Biochemist: The target is a YCII-related domain-containing protein from Cellulomonas.

Target sequence: MTEYMVMLHRVDEHEEALPPEALARSWEAHLAFRAYCDAQGWSVRSQAALRPSRRSRSVRPSGDGFTVTDGPYAETAEQLGGFYLVTTDDLDALTDAVGPMLVNGGTVEIRPTVTYVDGRPVPEDPSLVGHAS

Starting minibinder: ESFKERLKEAINKDLEKLEDLVYEEVKDEDDLREVLEAFKNRLSPRQKIYLAIVLAGAARDFYYEKHGKEYEEEEVSDYQYRFVKEAFKLLQ

Predicted structure:
Amino acid sequence: MTEYMVMLHRVDEHEEALPPEALARSWEAHLAFRAYCDAQGWSVRSQAALRPSRRSRSVRPSGDGFTVTDGPYAETAEQLGGFYLVTTDDLDALTDAVGPMLVNGGTVEIRPTVTYVDGRPVPEDPSLVGHAS
Amino acid sequence: ESFKERLKEAINKDLEKLEDLVYEEVKDEDDLREVLEAFKNRLSPRQKIYLAIVLAGAARDFYYEKHGKEYEEEEVSDYQYRFVKEAFKLLQ
């Protein structure tokens, strides 16, 4: 079993312009995804929907201190809009399962997380490398 | 052409057409159970979830018919979740 971060990227302006029907369809798609994970015995440890990226704040090293910037971290059209932390032993099935959440467009990125025990990272299972990374 | 074949064609990429087919052909829970049993262990994860999105909408309609229009959002969502979970068990 490996934990993956399932990241949903979308254009903030497009998301904000969605009519109520499209928002309801998105809610139902996320509900169906959650129910599917449950039915497969895939643990969902955490999830969140994010406010628009213009409400982000970024902090970067600059000289002896830090620079603080409001607004999007990246200069890409798509910004992170939400995520799930899903534990599964079947990355191919997870990859197929995330597609329907894109009913209103966007992109899903799936990336394995590092597991920590007593504050130390546990080595990744070699049998899963090449599928997940 | 049969309902099953039309359903298979729609289930991959045409959510609106899939929704129309379900609402036209599925009249009650017995019809729904028959459809789900027919597709047991035949659908990919993507296909199952596309079908479940349509079923979540249908479940909301069933809830309204059964309980009227005064309800809590959490009650409807909880009913939809249980309905879809049961569907996934039948599709497994």

Structural biologist: Every structure and outcome here comes from prediction, not laboratory measurement.

Biochemist: What does I49L/Y81R do to the binder?

Structural biologist: Ile49 rests against the target's Tyr36, Ala97 and Pro100, while Tyr81 lies along its Leu31, Arg34 and Ala35 and hydrogen-bonds to Asp38. Predicted affinity decreases sharply. Leu49 keeps those partners and adds Ala32, but Arg81 retains only Leu31, and the binder's Pro45 loses its contacts. Removing the tyrosine is the likelier culprit.

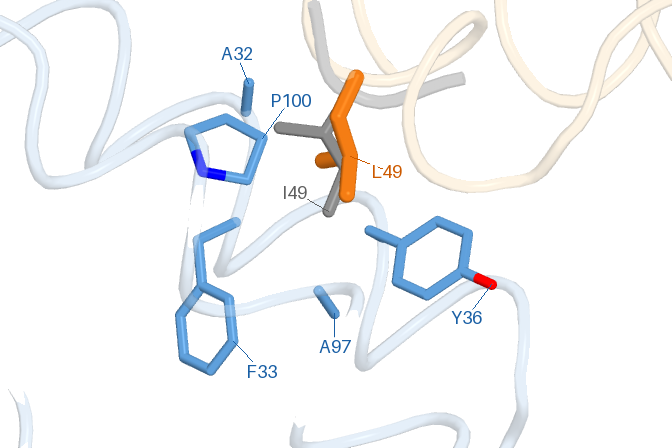
I49L beside Tyr36, Ala97 and Pro100, with the old side chain gray, the new one orange and target residues blue. Throughout, dashed lines are the polar contacts of just the one model drawn; the text goes by what most predictions agree on, which may be fewer bonds.

Biochemist: And Y50N/A56I?

Structural biologist: Tyr50 leans on target Pro100, and Ala56 on target Glu28. The modelled interface improves, making this the current lead. Asn50 only grazes Pro100, but Ile56 extends to Leu31, so added hydrophobic contact may explain the gain.

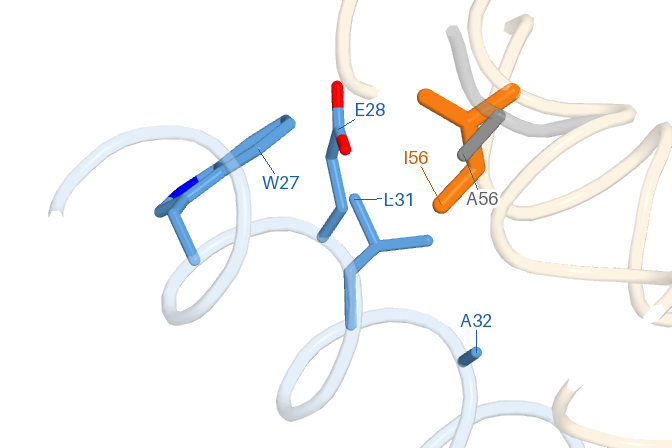
A56I near target Glu28 and Leu31.

Biochemist: What about L15W/Y81V?

Structural biologist: Leu15 skims target Arg25, and Tyr81 spans the target helix from Leu31 to Asp38. This mutant scores below the current lead. Trp15 settles against Arg25, but Val81 reaches only Leu31, probably being too short, and cannot hydrogen-bond to Asp38.

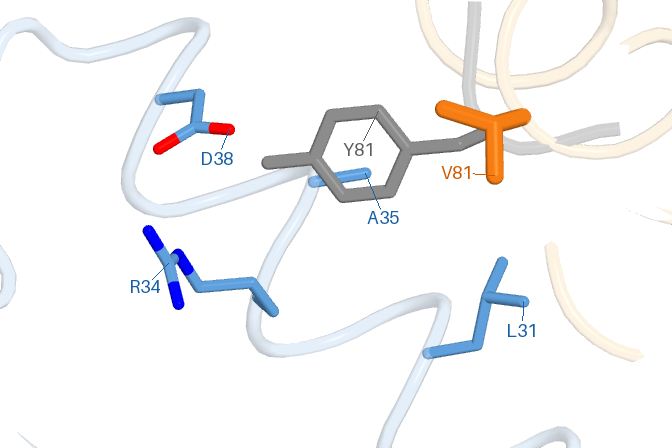
Y81V with target Leu31, Arg34, Ala35 and Asp38.

Biochemist: How does I56A/Y81H fare?

Structural biologist: Ile56 covers the target's Glu28 and Leu31, and Tyr81 bonds to its Asp38 and Arg34 backbone. Predicted binding is weaker. Ala56 has no stable partner, His81 just brushes Leu31, and the binder's Lys85 loses its salt bridge to Asp38. Both smaller side chains seem to fall short.

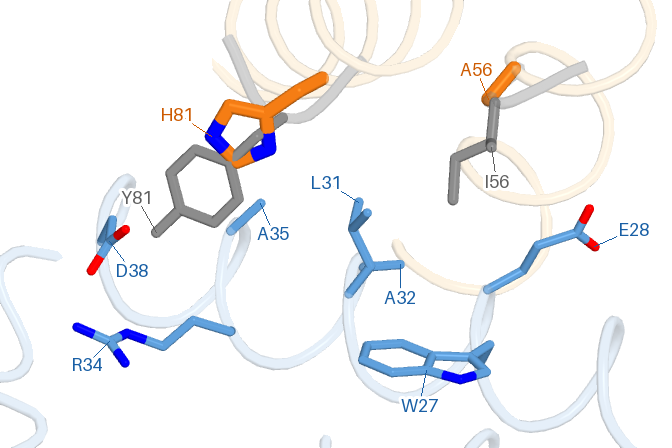
Y81H and I56A near target Glu28, Leu31 and Asp38.

Biochemist: What happens with I49M/S77T?

Structural biologist: Ile49 sits among the target's Phe33, Tyr36, Ala97 and Pro100, while Ser77 hardly meets its Trp27 and Leu31. Predicted affinity increases, and both substitutions enter the current lead. Met49 adds Ala32, and Thr77 nestles against Trp27 and Leu31. Methionine's flexibility and threonine's extra methyl could each suit these nonpolar surfaces.

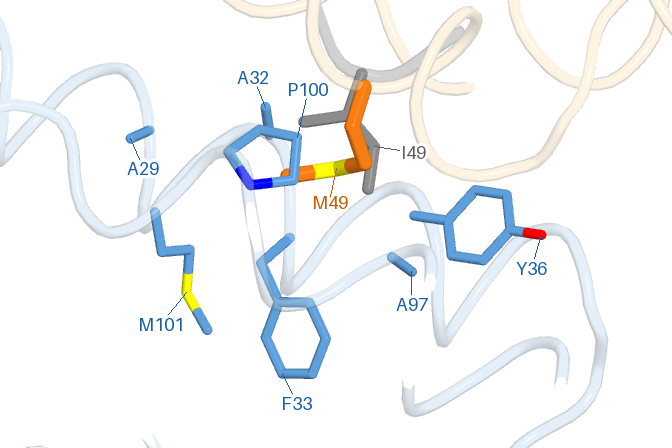
I49M among target Ala32, Phe33, Tyr36, Ala97 and Pro100.

Biochemist: And G57A/Q92N?

Structural biologist: Gly57 grazes target Glu28, and Gln92 hydrogen-bonds to the backbone of target Ala39. Predicted binding is essentially unchanged, so the current lead stays. Ala57 makes only glancing contacts, and Asn92 gives up the hydrogen bond, which appears dispensable.

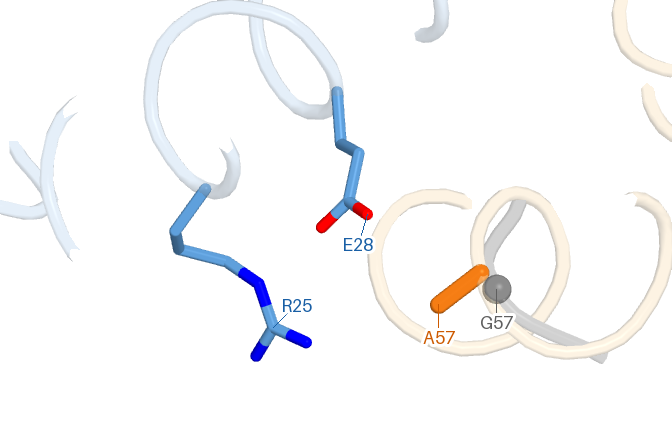
G57A near target Arg25 and Glu28.

Biochemist: What comes of E19Y/Y81E?

Structural biologist: Glu19 forms a salt bridge with target Arg25, and Tyr81 hydrogen-bonds to target Asp38. The modelled interface deteriorates. Tyr19 lies against Arg25 without the charge pairing, Glu81 keeps only Leu31, and the binder's Lys85 parts from Asp38. A carboxylate probably sits poorly near that aspartate.

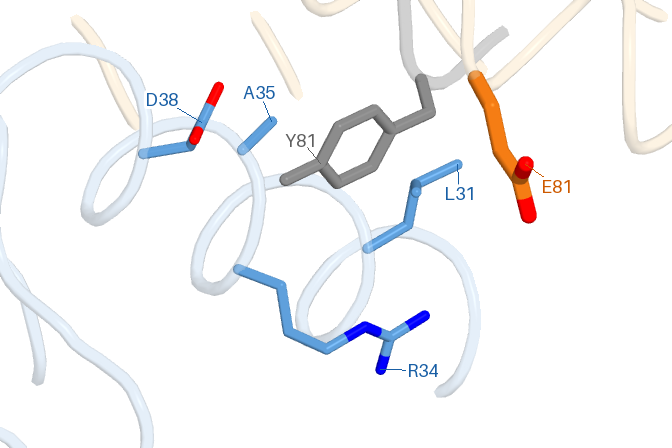
Y81E with target Leu31, Arg34, Ala35 and Asp38.

Biochemist: What about P45L/I56N?

Structural biologist: Pro45 fits against the target's Ala93, Asp96 and Ala97, and Ile56 against its Glu28 and Leu31. The mutant scores far below the current lead. Leu45 trades Ala93 for Tyr36, the binder's Arg46 loses its backbone hydrogen bond to Asp96, and polar Asn56 makes only faint contact. Leucine may displace the start of this binder helix, though either substitution could be responsible.

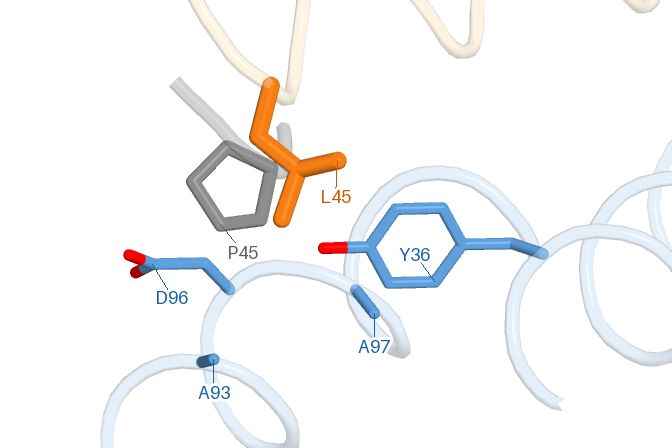
P45L beside target Tyr36, Ala93, Asp96 and Ala97.

Biochemist: And E1G/S44K/A52G?

Structural biologist: Glu1 has no lasting contact, Ser44 skims target Asp96, and Ala52 skims target Ala32. Predicted binding is stronger, and this becomes the current lead. The new residues touch no more than the old ones. Elsewhere, binder Lys48 gains target Tyr36 and binder Ile53 gains Glu28, but the contacts offer no clear explanation.

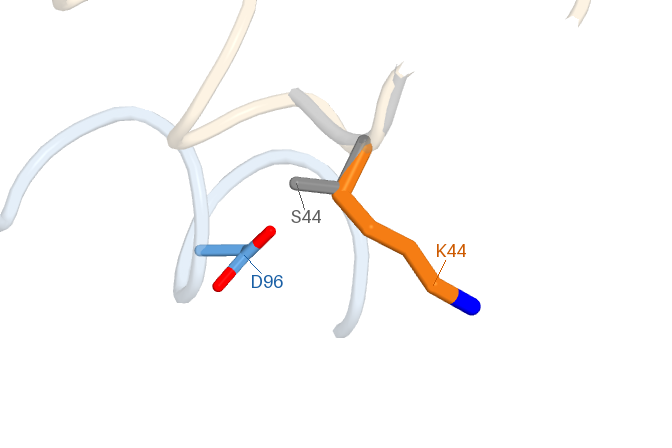
S44K near target Asp96.

Biochemist: How about E19R/I53V/V84S?

Structural biologist: Glu19 pairs with target Arg25, Ile53 contacts the target's Arg25, Glu28, Ala29 and Pro100, and Val84 brushes its Ala35. Predicted affinity decreases. Arg19 bridges to Glu28 but puts positive charge beside Arg25, Val53 loses Arg25 and Pro100, and Ser84 stays marginal. Repulsion and reduced packing may both contribute.

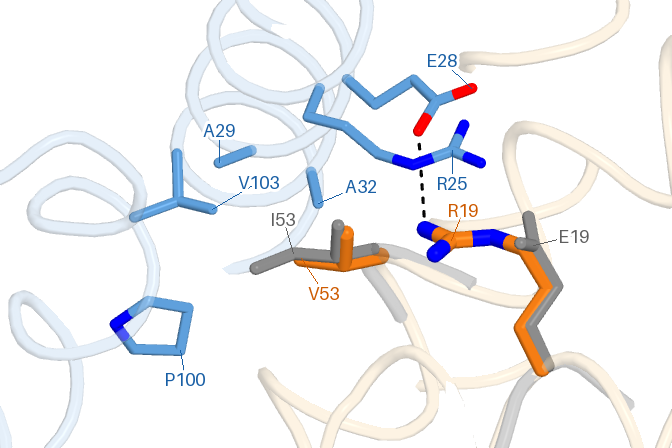
I53V and E19R near target Arg25, Glu28, Ala29 and Pro100.

Biochemist: What does N50D/Q80E do?

Structural biologist: Asn50 now rests on target Pro100, and Gln80 on target Trp27. The modelled interface deteriorates. Asp50 keeps Pro100, while Glu80 loosens from Trp27. Despite a new salt bridge from binder Arg60 to target Glu28, added negative charge probably suits these nonpolar partners poorly.

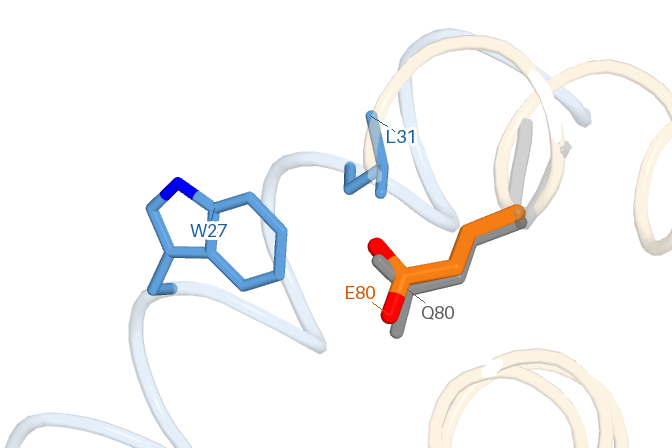
Q80E near target Trp27 and Leu31.

Biochemist: And P45R/I56L/Q80N?

Structural biologist: On the target, Pro45 meets Ala93, Asp96 and Ala97, Ile56 meets Glu28, Leu31 and Ala32, and Gln80 meets Trp27. Predicted binding is much weaker. The binder cannot be placed reliably, so there are no contacts to interpret. Arginine may crowd the proline's site, but that is conjecture.

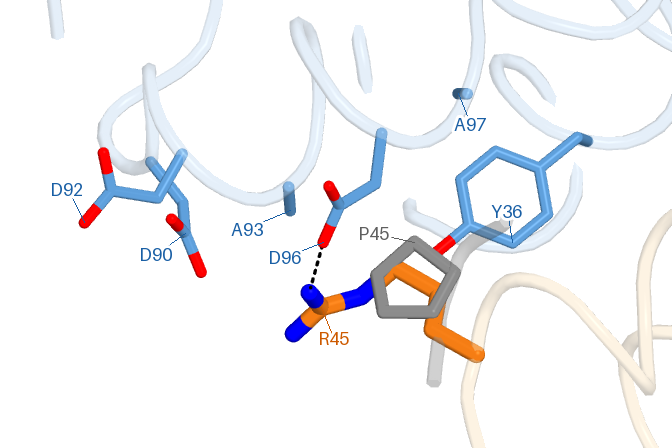
P45R near target Ala93, Asp96 and Ala97.

Biochemist: What happens with K44H/R46H?

Structural biologist: Lys44 grazes target Asp96. Arg46 touches target Pro100 and holds Asp96 through a salt bridge and a backbone hydrogen bond. The mutant scores level with the current lead, which is retained. His44 remains peripheral, while His46 keeps Pro100 and the backbone bond. Its additional hydrogen bond to Asp96 apparently stands in for the salt bridge.

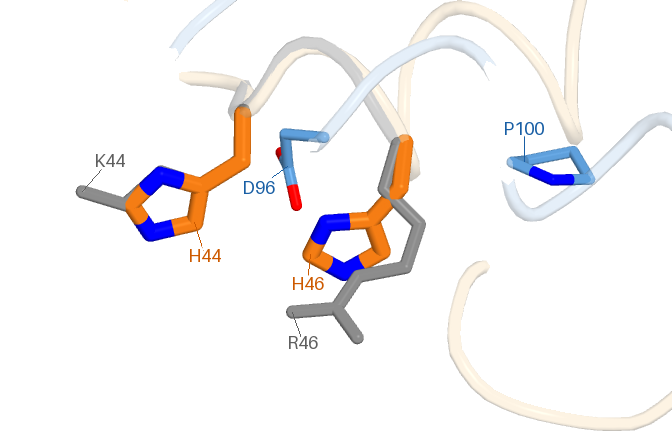
R46H and K44H with target Asp96 and Pro100.

Biochemist: What about L15F/M49H/K85S?

Structural biologist: Leu15 skims the target's Arg25 and Val103, Met49 occupies the patch around its Phe33, and Lys85 pairs with its Asp38. Predicted affinity decreases steeply. Phe15 finds no regular partner, His49 loses Ala32 and Phe33, and Ser85 offers Asp38 only a hydrogen bond. Binder Pro45 and Arg46 also loosen. A polar ring in that hydrophobic patch is a plausible cause.

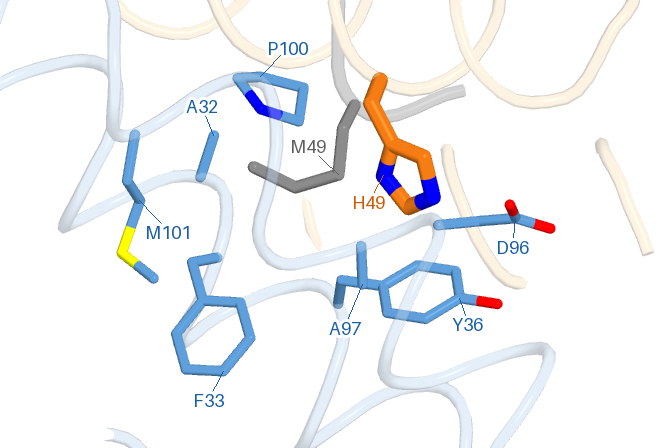
M49H among target Ala32, Phe33, Tyr36, Ala97 and Pro100.

Biochemist: And E19I/F88D?

Structural biologist: Glu19 pairs with target Arg25, and Phe88 lies over the target's Ala35 and Tyr36. The modelled interface deteriorates badly, leaving no trustworthy binding arrangement. Other mutants lacking Glu19 suffer less, so I suspect the charge replacing Phe88 on a nonpolar surface.

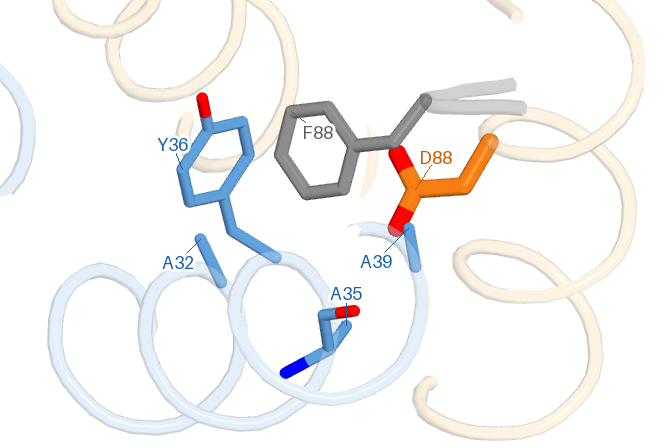
F88D near target Ala35, Tyr36 and Ala39.

Biochemist: How does R46P/K48E/T77A fare?

Structural biologist: Arg46 holds the target's Asp96 and Pro100, Lys48 leans on its Tyr36, and Thr77 covers its Trp27 and Leu31. This one scores below the current lead. Glu48 adds a hydrogen bond to Tyr36, but Ala77 loses Leu31, and Pro46 merely touches Asp96. Proline has no backbone NH to donate, which probably matters, given that histidine keeps that bond and is tolerated.

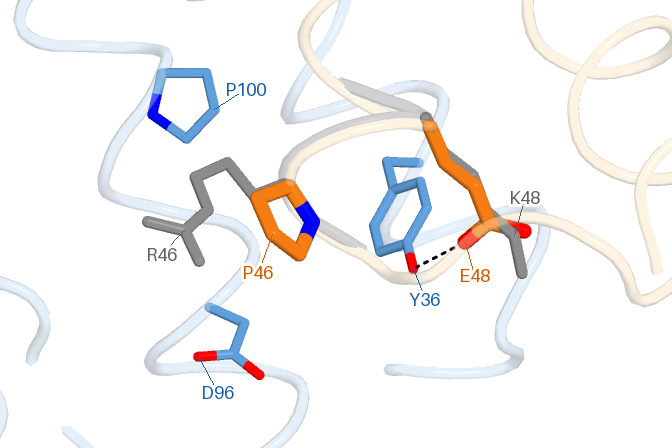
R46P and K48E with target Tyr36, Asp96 and Pro100.

Biochemist: And E19Q/I53M/K89A?

Structural biologist: Glu19 pairs with target Arg25, Ile53 stretches from there to target Pro100, and Lys89 contacts target Ala39. Predicted binding is weaker. Gln19 loses its partner, Met53 exchanges Arg25 and Glu28 for Val103, and Ala89 scarcely reaches Ala39. The missing salt bridge and shifted packing could both count.

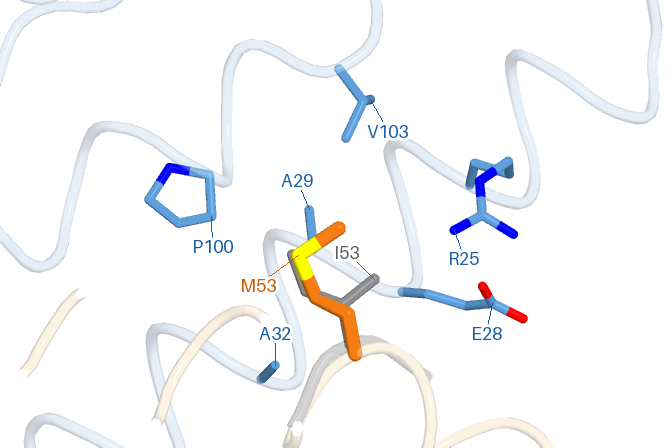
I53M near target Arg25, Glu28, Ala29, Pro100 and Val103.

Biochemist: Which design comes out best overall?

Structural biologist: The one carrying E1G/S44K/I49M/Y50N/A52G/A56I/S77T. It scores far above the start, with a confidently modelled interface.

Final sequence: GSFKERLKEAINKDLEKLEDLVYEEVKDEDDLREVLEAFKNRLKPRQKMNLGIVLIGAARDFYYEKHGKEYEEEEVTDYQYRFVKEAFKLLQ

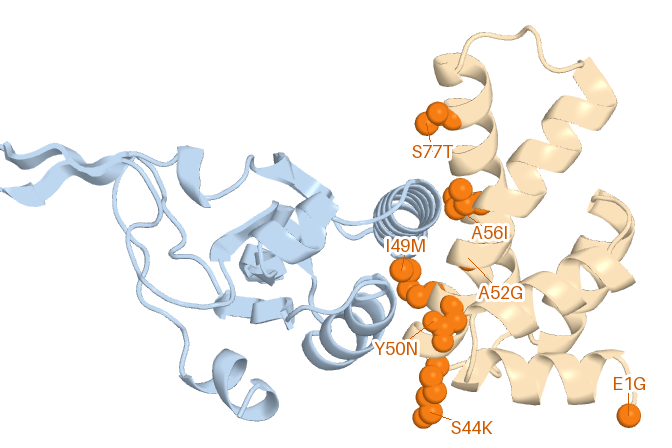
The final complex, with the target pale blue, the binder pale orange and side chains differing from the start as orange spheres.

Biochemist: So what does this target want from a binder?

Structural biologist: The predictions favor mostly nonpolar packing from two binder helices, though substitutions always come in groups, so individual roles are inferred. One helix places Pro45 against target Ala93 and Ala97, flexible Met49 by Phe33 and Tyr36, and branched Ile53 and Ile56 along the stretch from Arg25 to Ala32. The other sets Thr77 against target Trp27 and Leu31, Tyr81 across Leu31 to Asp38, and aromatic Phe88 over Ala35 and Tyr36.

Around that core, they favor binder Glu19 opposite Arg25, Lys85 opposite Asp38, and a backbone NH at position 46 for Asp96. They disfavor replacing Tyr81 or Pro45, proline at 46, polar side chains at 49 or 56, and negative charge at 88 or at 50 and 80 together.